# Mutating a nanobody against a Polynucleobacter BolA family protein

The surface covered by the nanobody combined helices, strands and adjoining loops of the target, a BolA family protein from an unclassified Polynucleobacter.

Target sequence: MDTSNSTSRNGRIDKYEVALKQALPIDSLKIEDESHLHAGHVGAQGGAGHYRIFIKTPAFNGLTRVQQHRLVYDALSAWMPDEIHALAIVIQ

Starting nanobody: QVQLVESGGGLVQPGGRLRLSCAASGFTFPIDYFQWYRQSPGTERELVAAIYVSNDGTDYGDSVKGRFTISRDNAKTTVYLEMNSLKPEDTATYYCSALEGDYEYWGRGTQVTVSS

Predicted complex (target, then binder):
Amino acid sequence: MDTSNSTSRNGRIDKYEVALKQALPIDSLKIEDESHLHAGHVGAQGGAGHYRIFIKTPAFNGLTRVQQHRLVYDALSAWMPDEIHALAIVIQ
Amino acid sequence: QVQLVESGGGLVQPGGRLRLSCAASGFTFPIDYFQWYRQSPGTERELVAAIYVSNDGTDYGDSVKGRFTISRDNAKTTVYLEMNSLKPEDTATYYCSALEGDYEYWGRGTQVTVSS
């Protein structure tokens, strides 16, 4: 918990990647843990993290930004808010 | 960092009205949009409404179009969901979210129960 953002990067990021690949046809995917940039703020309490996802998927075609973000949130909803407090999505 | 607090949920009869509020604080960057989701047990999260800050453009889920209205108060950075003609299928936890800077943030939700 206390170091889990750094140490659990492999564990948390790995399962997020699995969940996204199971939910969406992924052309490319990269997830970075950016929690260290926000340490000491409400979002960092209890090991919850800030993540950045770089993603390319044909599932986004024809969708608004809100709809595109929602596809990602739905795939990761099991970990919100307990592990994922904030999520940045970079559409490639 | 943005912090979002939803309020205004409760128990209401079919055909009734509720107004949800989402108080947003802790901004460091401009907010791109606010939105409301909802989720009932055993269902996926459903987009209810969204509002883009730059032009107040709105989007609504098909199941609530014509009955719900999203709005905001620029001065207070508060987002509202006016819910009219409520039905039992509107029973859900309602979540507010916002894209601030690069990050989407969401609150812990407020319960709305529509029961005959």

All structures and outcomes here were computed, and none was checked by experiment. Numbering ran sequentially along each chain, not by an antibody scheme. Each candidate was built from and compared with the reference, the best design up to that point. The first reference was the starting nanobody, which could not be placed reliably on the target.

## Candidate 1

D32N+A50G+D102F+Y103H changed all three CDR loops, at positions with no established contacts. With these mutations, the predicted association seemed to deteriorate, and they were dropped. Placement remained uncertain, so no contact explained the decline.

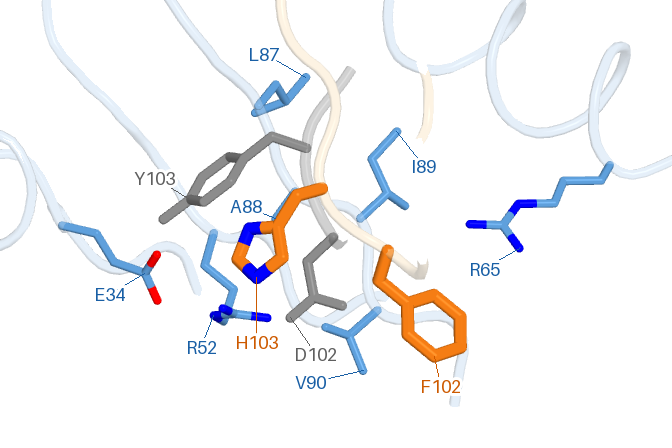
Y103H and D102F are shown near target Glu34, Arg52, Arg65 and Ala88, with old side chains gray, new ones orange and target residues blue. Only one of the repeated predictions is pictured each time, with dashes for its possible hydrogen bonds; the text follows the consensus of the predictions, so the two can differ.

## Candidate 2

D102E lengthened an acidic CDR3 side chain that had no known partner. The change was computed to be roughly affinity-neutral and was not kept. Glu102 did form a salt bridge with target Arg52, perhaps through its longer reach, but this alone brought no clear gain.

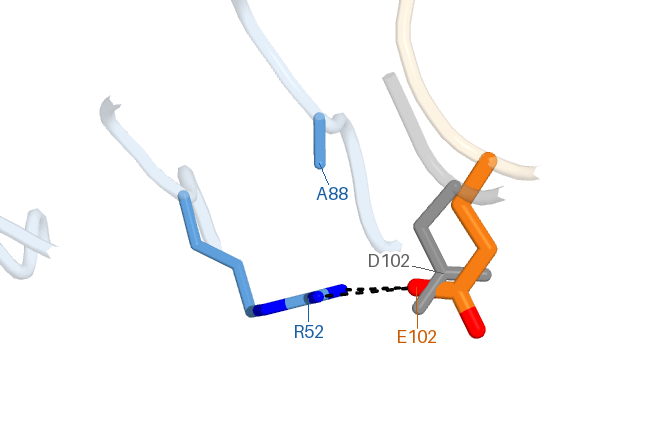
D102E is shown beside target Arg52 and Ala88.

## Candidate 3

D59R+Y103E reversed a CDR2 charge and replaced a CDR3 aromatic with an acid, neither original having assignable contacts. Predicted binding suffered, and the reference stayed. No dependable arrangement emerged to show why.

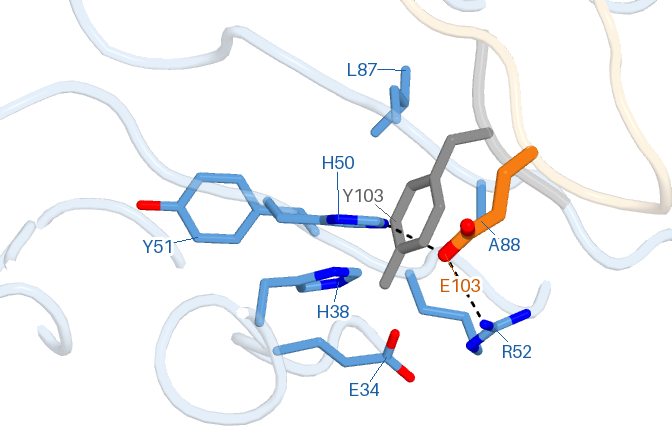
Y103E is shown among target Glu34, His38, His50 and Tyr51.

## Candidate 4

Y103F+E104P removed a hydroxyl and introduced proline in CDR3, where contacts were still undefined. The pair seemed unfavorable to modelled binding and was discarded. The complex stayed unresolved, although proline's lack of a backbone NH was one possible liability.

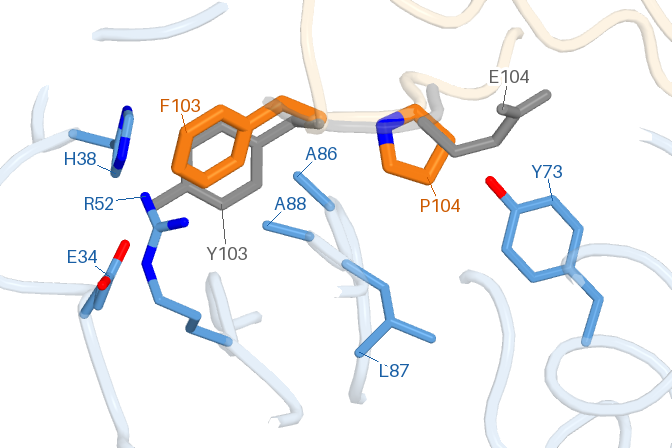
Y103F and E104P are shown near target His38, Tyr73 and Leu87.

## Candidate 5

P30S+D102E+Y103W+E104T altered one CDR1 position and three consecutive CDR3 positions, all without established partners. The takeaway was that predicted binding improved, and this candidate became the reference.

Glu102 formed a salt bridge with target Arg52, while Trp103 nestled among target Glu34, His38, His50, Tyr51, Ala86, Leu87 and Ala88. Thr104 lay against target Tyr73, hydrogen-bonded to it, and made a backbone-to-backbone hydrogen bond with target Leu87. Ser30 had no consistent partner. The broad indole and the backbone pairing plausibly anchored CDR3, but no single mutation could be credited, and D102E alone had not sufficed.

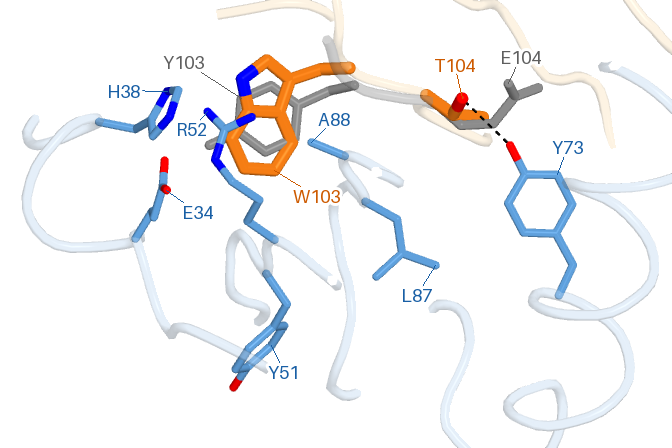
Y103W and E104T are shown with target His38, Tyr51, Tyr73 and Leu87.

## Candidate 6

D56G removed a CDR2 side chain that made no lasting contact. Carrying it, the nanobody was expected to bind about as well as the reference, which was retained. Gly56 also lacked a partner, consistent with a position outside the interface.

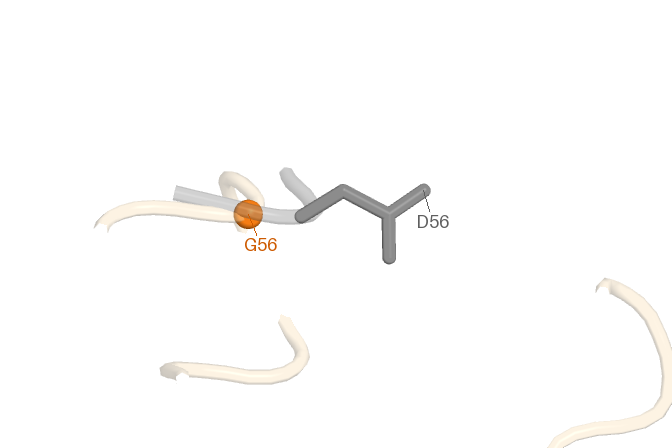
D56G is shown with no target residue close enough to draw.

## Candidate 7

Y33L+T104I+Y105H replaced three interface residues. Tyr33 in CDR1 had touched target Val66 and hydrogen-bonded to target His69. Thr104 had engaged target Tyr73 and Leu87, and Tyr105 in CDR3 had rested against target His85 and Ala86. With these mutations, the modelled association appeared to weaken, and they were dropped. Placement became uncertain, possibly because aliphatic side chains could not replace the hydroxyl-bearing ones.

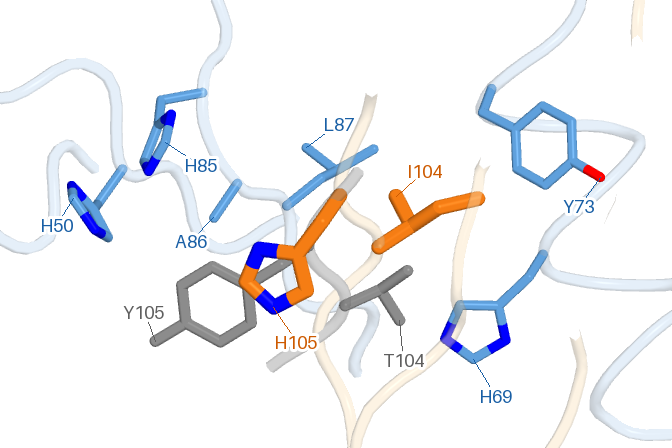
T104I and Y105H are shown near target Tyr73, His85, Ala86 and Leu87.

## Candidate 8

Y52K+Y105G removed a CDR2 ring lying against target Val66 and a CDR3 ring against target His85 and Ala86. The variant was predicted to reduce affinity and was not kept. The nanobody lost its defined position, which suggested that one or both rings had helped to seat it.

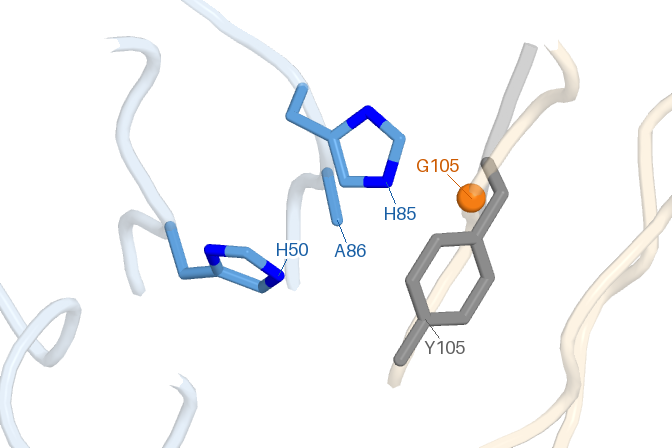
Y105G is shown beside target His50, His85 and Ala86.

## Candidate 9

Y33R+Y105Q exchanged the tyrosine contacting target Val66 and His69 and the one contacting target His85 and Ala86. Computed binding suffered severely, and the reference stood. No reliable complex remained. Besides the loss of aromatic surface, an arginine near target Arg65 may have introduced repulsion.

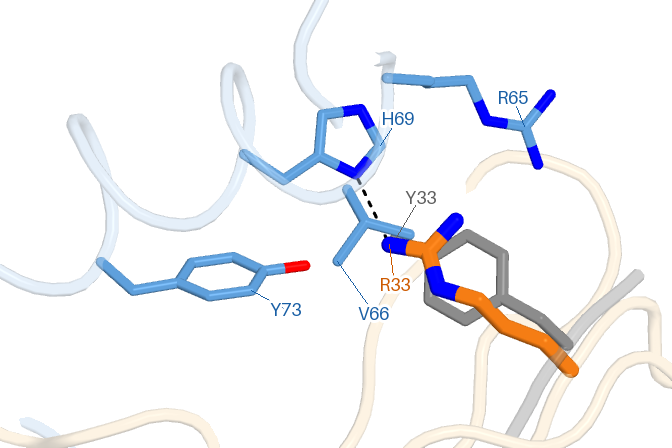
Y33R is shown among target Arg65, Val66, His69 and Tyr73.

## Candidate 10

Y52D+L99K+T104N altered the contacts of Tyr52 with target Val66 and of Thr104 with target Tyr73 and Leu87. Leu99 in CDR3 had only grazed target Arg65 and His69. The set seemed unfavorable to predicted binding and was rejected. The geometry became unclear, but burying new charges where uncharged side chains had sat was a plausible cost.

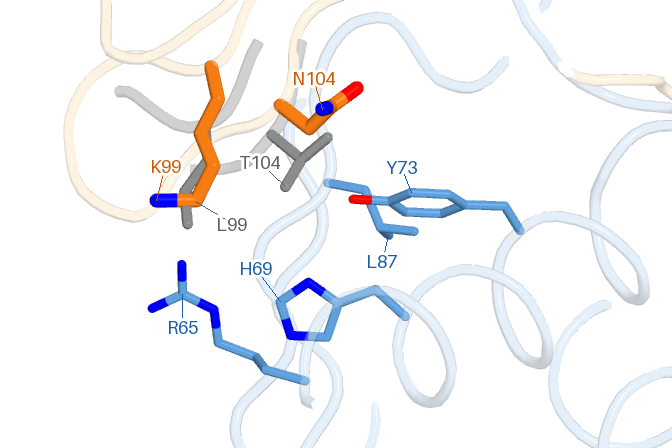
T104N and L99K are shown with target Arg65, His69, Tyr73 and Leu87.

## Candidate 11

Y33W+L99T+W103Q enlarged the ring at target Val66 and His69, shortened the leucine near target Arg65, and removed the indole lying between target His38 and the strands. In the model, binding deteriorated, so the reference was unchanged. The nanobody had no trustworthy placement, perhaps because glutamine could not cover the tryptophan's broad patch.

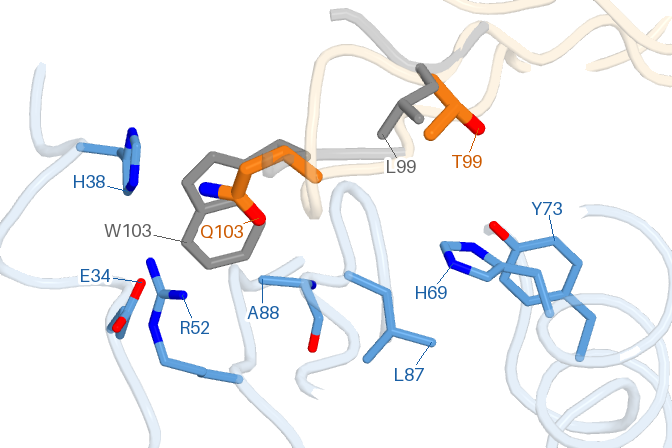
W103Q and L99T are shown near target Glu34, His38, His69 and Leu87.

## Candidate 12

L99D+W103V replaced the same indole, along with the leucine that brushed target Arg65 and His69. Carrying both, the nanobody was predicted to be a far weaker binder than the reference and was set aside. Its position was again unresolved. Valine was probably too small for the tryptophan's site, though Asp99 may also have contributed.

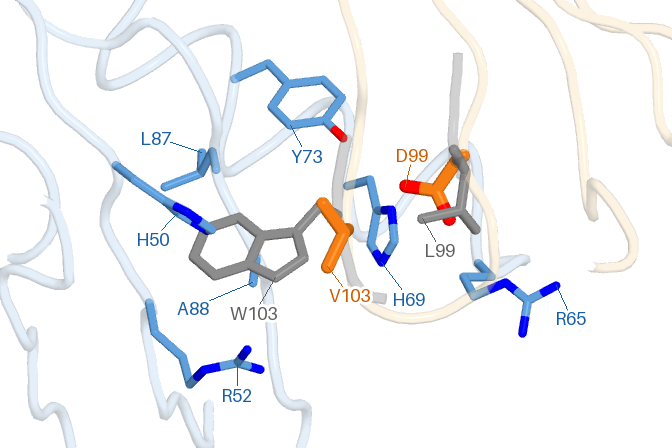
W103V and L99D are shown near target His50, Arg65, His69 and Ala88.

## Candidate 13

D32E+Q35E+E100G changed two CDR1 residues and one in CDR3. Asp32 had formed a salt bridge with target Arg65, Gln35 had lightly touched target Tyr73, and Glu100 had no regular partner. With these mutations, the predicted association seemed to improve, and all three entered the reference.

Glu35 formed a salt bridge with target Arg70, whereas Glu32 and Gly100 made no persistent contact. Framework Trp106 gained a backbone-to-backbone hydrogen bond with target His85, and binder Tyr33 lost its bond to target His69. The new charge pair may have helped, as may a more flexible CDR3, but their effects were not separated.

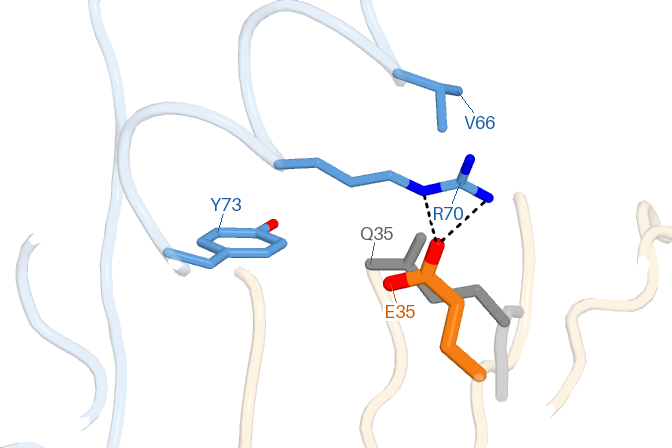
Q35E is shown beside target Val66, Arg70 and Tyr73.

## Candidate 14

Y33F+D59V removed two polar groups. In this reference, Tyr33 touched target Val66 and hydrogen-bonded to target Tyr73, while Asp59 formed a salt bridge with target Arg70. The variant was computed to be strongly affinity-reducing and was dropped. Phe33 kept only the Val66 contact, and Val59 found no partner. Losing the salt bridge, the hydrogen bond or both was the likely cause.

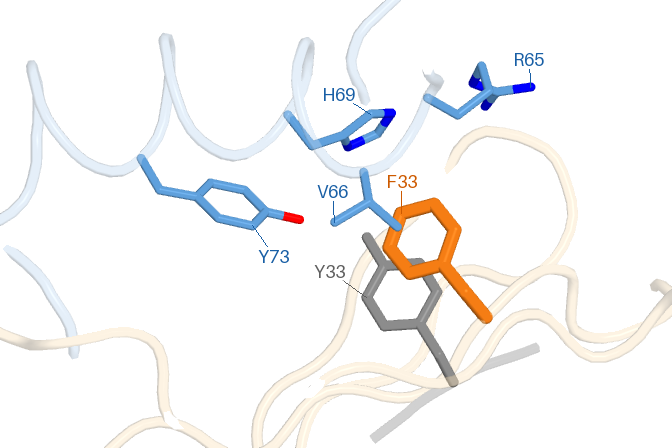
Y33F is shown with target Arg65, Val66, His69 and Tyr73.

## Candidate 15

Y52F+N55S modified CDR2, where Tyr52 leaned on target Val66 and now hydrogen-bonded to target Arg70, and Asn55 had no stable contact. Predicted binding improved, and the pair was carried forward. Phe52 stayed against Val66, and Ser55 remained unengaged. The hydroxyl thus appeared dispensable, although the contacts did not explain the gain.

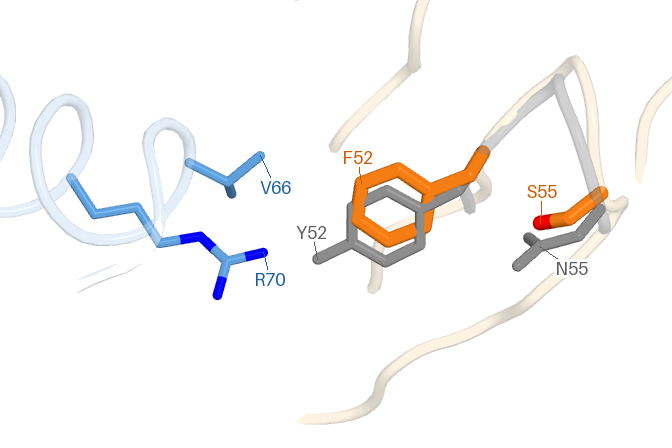
Y52F and N55S are shown with target Val66 and Arg70.

## Candidate 16

Y33H+L99I+E102D changed the ring against target Val66, the leucine skimming target Arg65 and the acid paired with target Arg52. The combination seemed highly unfavorable to modelled binding and was discarded.

His33 still met target Val66, and Ile99 grazed target His69 and Tyr73. Asp102 formed salt bridges with target Arg52 and Arg65, touched Ala88 and paired its backbone with Ile89. Elsewhere, framework Arg45 lost contact with target Ser77, as did Trp103 with target Glu34. The nanobody may have shifted unfavorably despite the added contacts at position 102.

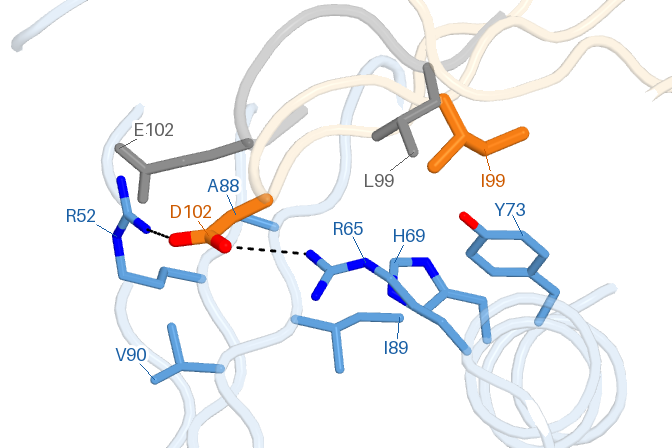
E102D and L99I are shown near target Arg52, Arg65, His69 and Ile89.

## Candidate 17

E35Q+F52E+W103Y+T104Q replaced the partners of target Arg70 and Val66, the indole against the strands, and the threonine bonded to target Tyr73 and Leu87. The takeaway was a sharp deterioration in predicted binding, and the reference held. No credible placement survived, probably because several anchoring contacts were disturbed together.

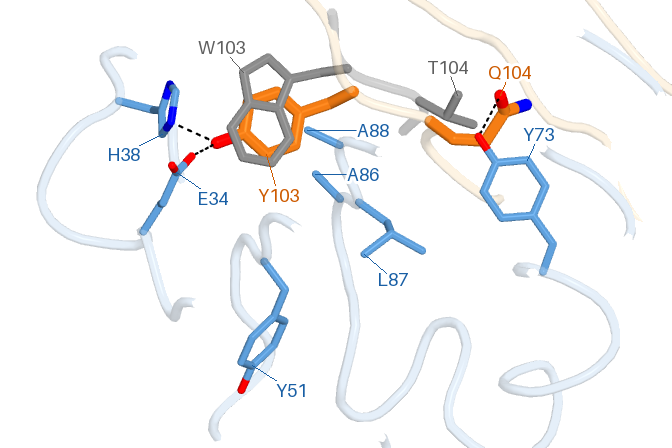
W103Y and T104Q are shown among target His38, Tyr51, Tyr73 and Leu87.

## Candidate 18

E35Q+L99K+G100E+T104L altered the acid paired with target Arg70, the leucine near target Arg65, an unengaged glycine, and the threonine bonded to target Tyr73 and Leu87. Carrying these, the nanobody was expected to bind far more weakly, and it was not kept.

Gln35 and Glu100 had no lasting partners, and Lys99 lay against target His69. Leu104 preserved the Tyr73 contact and the backbone bond to Leu87, but not the side-chain hydrogen bond. That loss and the missing salt bridge plausibly contributed.

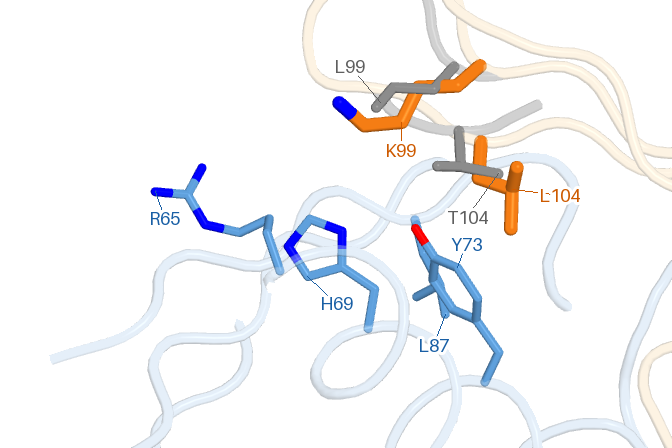
T104L and L99K are shown beside target Arg65, His69, Tyr73 and Leu87.

## Candidate 19

F29S replaced a CDR1 phenylalanine that had no sustained target contact. With F29S, the predicted association seemed to improve, and the candidate became the reference. Ser29 was likewise unengaged, but framework Arg45 gained a hydrogen bond to the backbone of target Ser77. The benefit was presumably indirect, perhaps through the shape of CDR1.

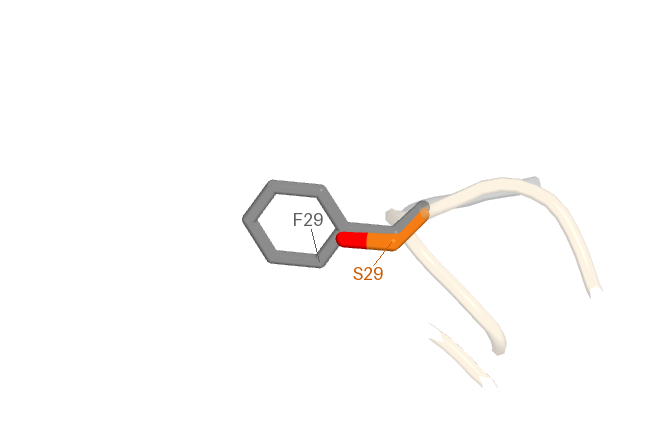
F29S is shown with no target residue near enough to draw.

## The resulting design and its interface

Candidate 19 was the best design overall, with a confidently modelled interface and far better predicted binding than the start. It carried F29S+P30S+D32E+Q35E+Y52F+N55S+E100G+D102E+Y103W+E104T.

Final nanobody: QVQLVESGGGLVQPGGRLRLSCAASGFTSSIEYFEWYRQSPGTERELVAAIFVSSDGTDYGDSVKGRFTISRDNAKTTVYLEMNSLKPEDTATYYCSALGGEWTYWGRGTQVTVSS

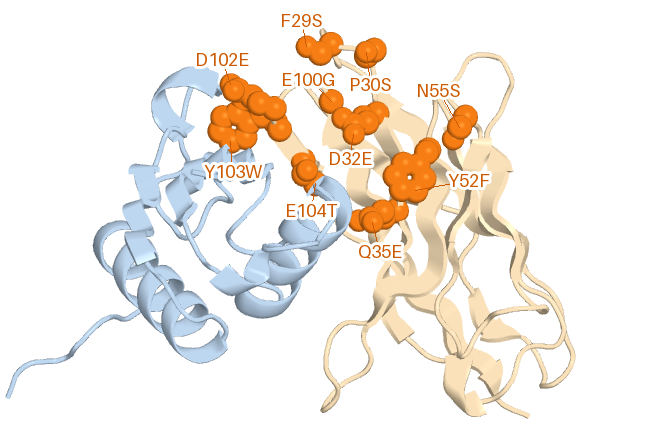
The whole final complex is shown with the target pale blue, the binder pale orange and side chains that differ from the start as orange spheres.

Along the target's strands, the predictions favored a CDR3 with glutamate at 102 for target Arg52, a broad tryptophan at 103, a small hydroxyl-bearing threonine at 104 for target Tyr73, and tyrosine at 105 against target His50, His85 and Ala86. Backbone bonds from binder Thr104 and Trp106 to target Leu87 and His85 accompanied these side chains. The framework also contributed, with Arg45 at target Ser77 and Met80, Leu47 at target Arg70 and Tyr95 at target Pro81.

On the helical surface, they favored acids facing arginines: binder Glu35 and Asp59 at target Arg70 and, in the final model, binder Glu32 at target Arg65. Aromatic rings at binder positions 33 and 52 covered target Val66, with tyrosine retained at 33 and phenylalanine sufficient at 52.

The predictions disfavored combinations that replaced binder Tyr33, Trp103, Thr104 or Tyr105, removed the acids at 35 or 59, or put charges at 52 or 99. Because those mutations came in groups, the evidence against any one of them was less certain.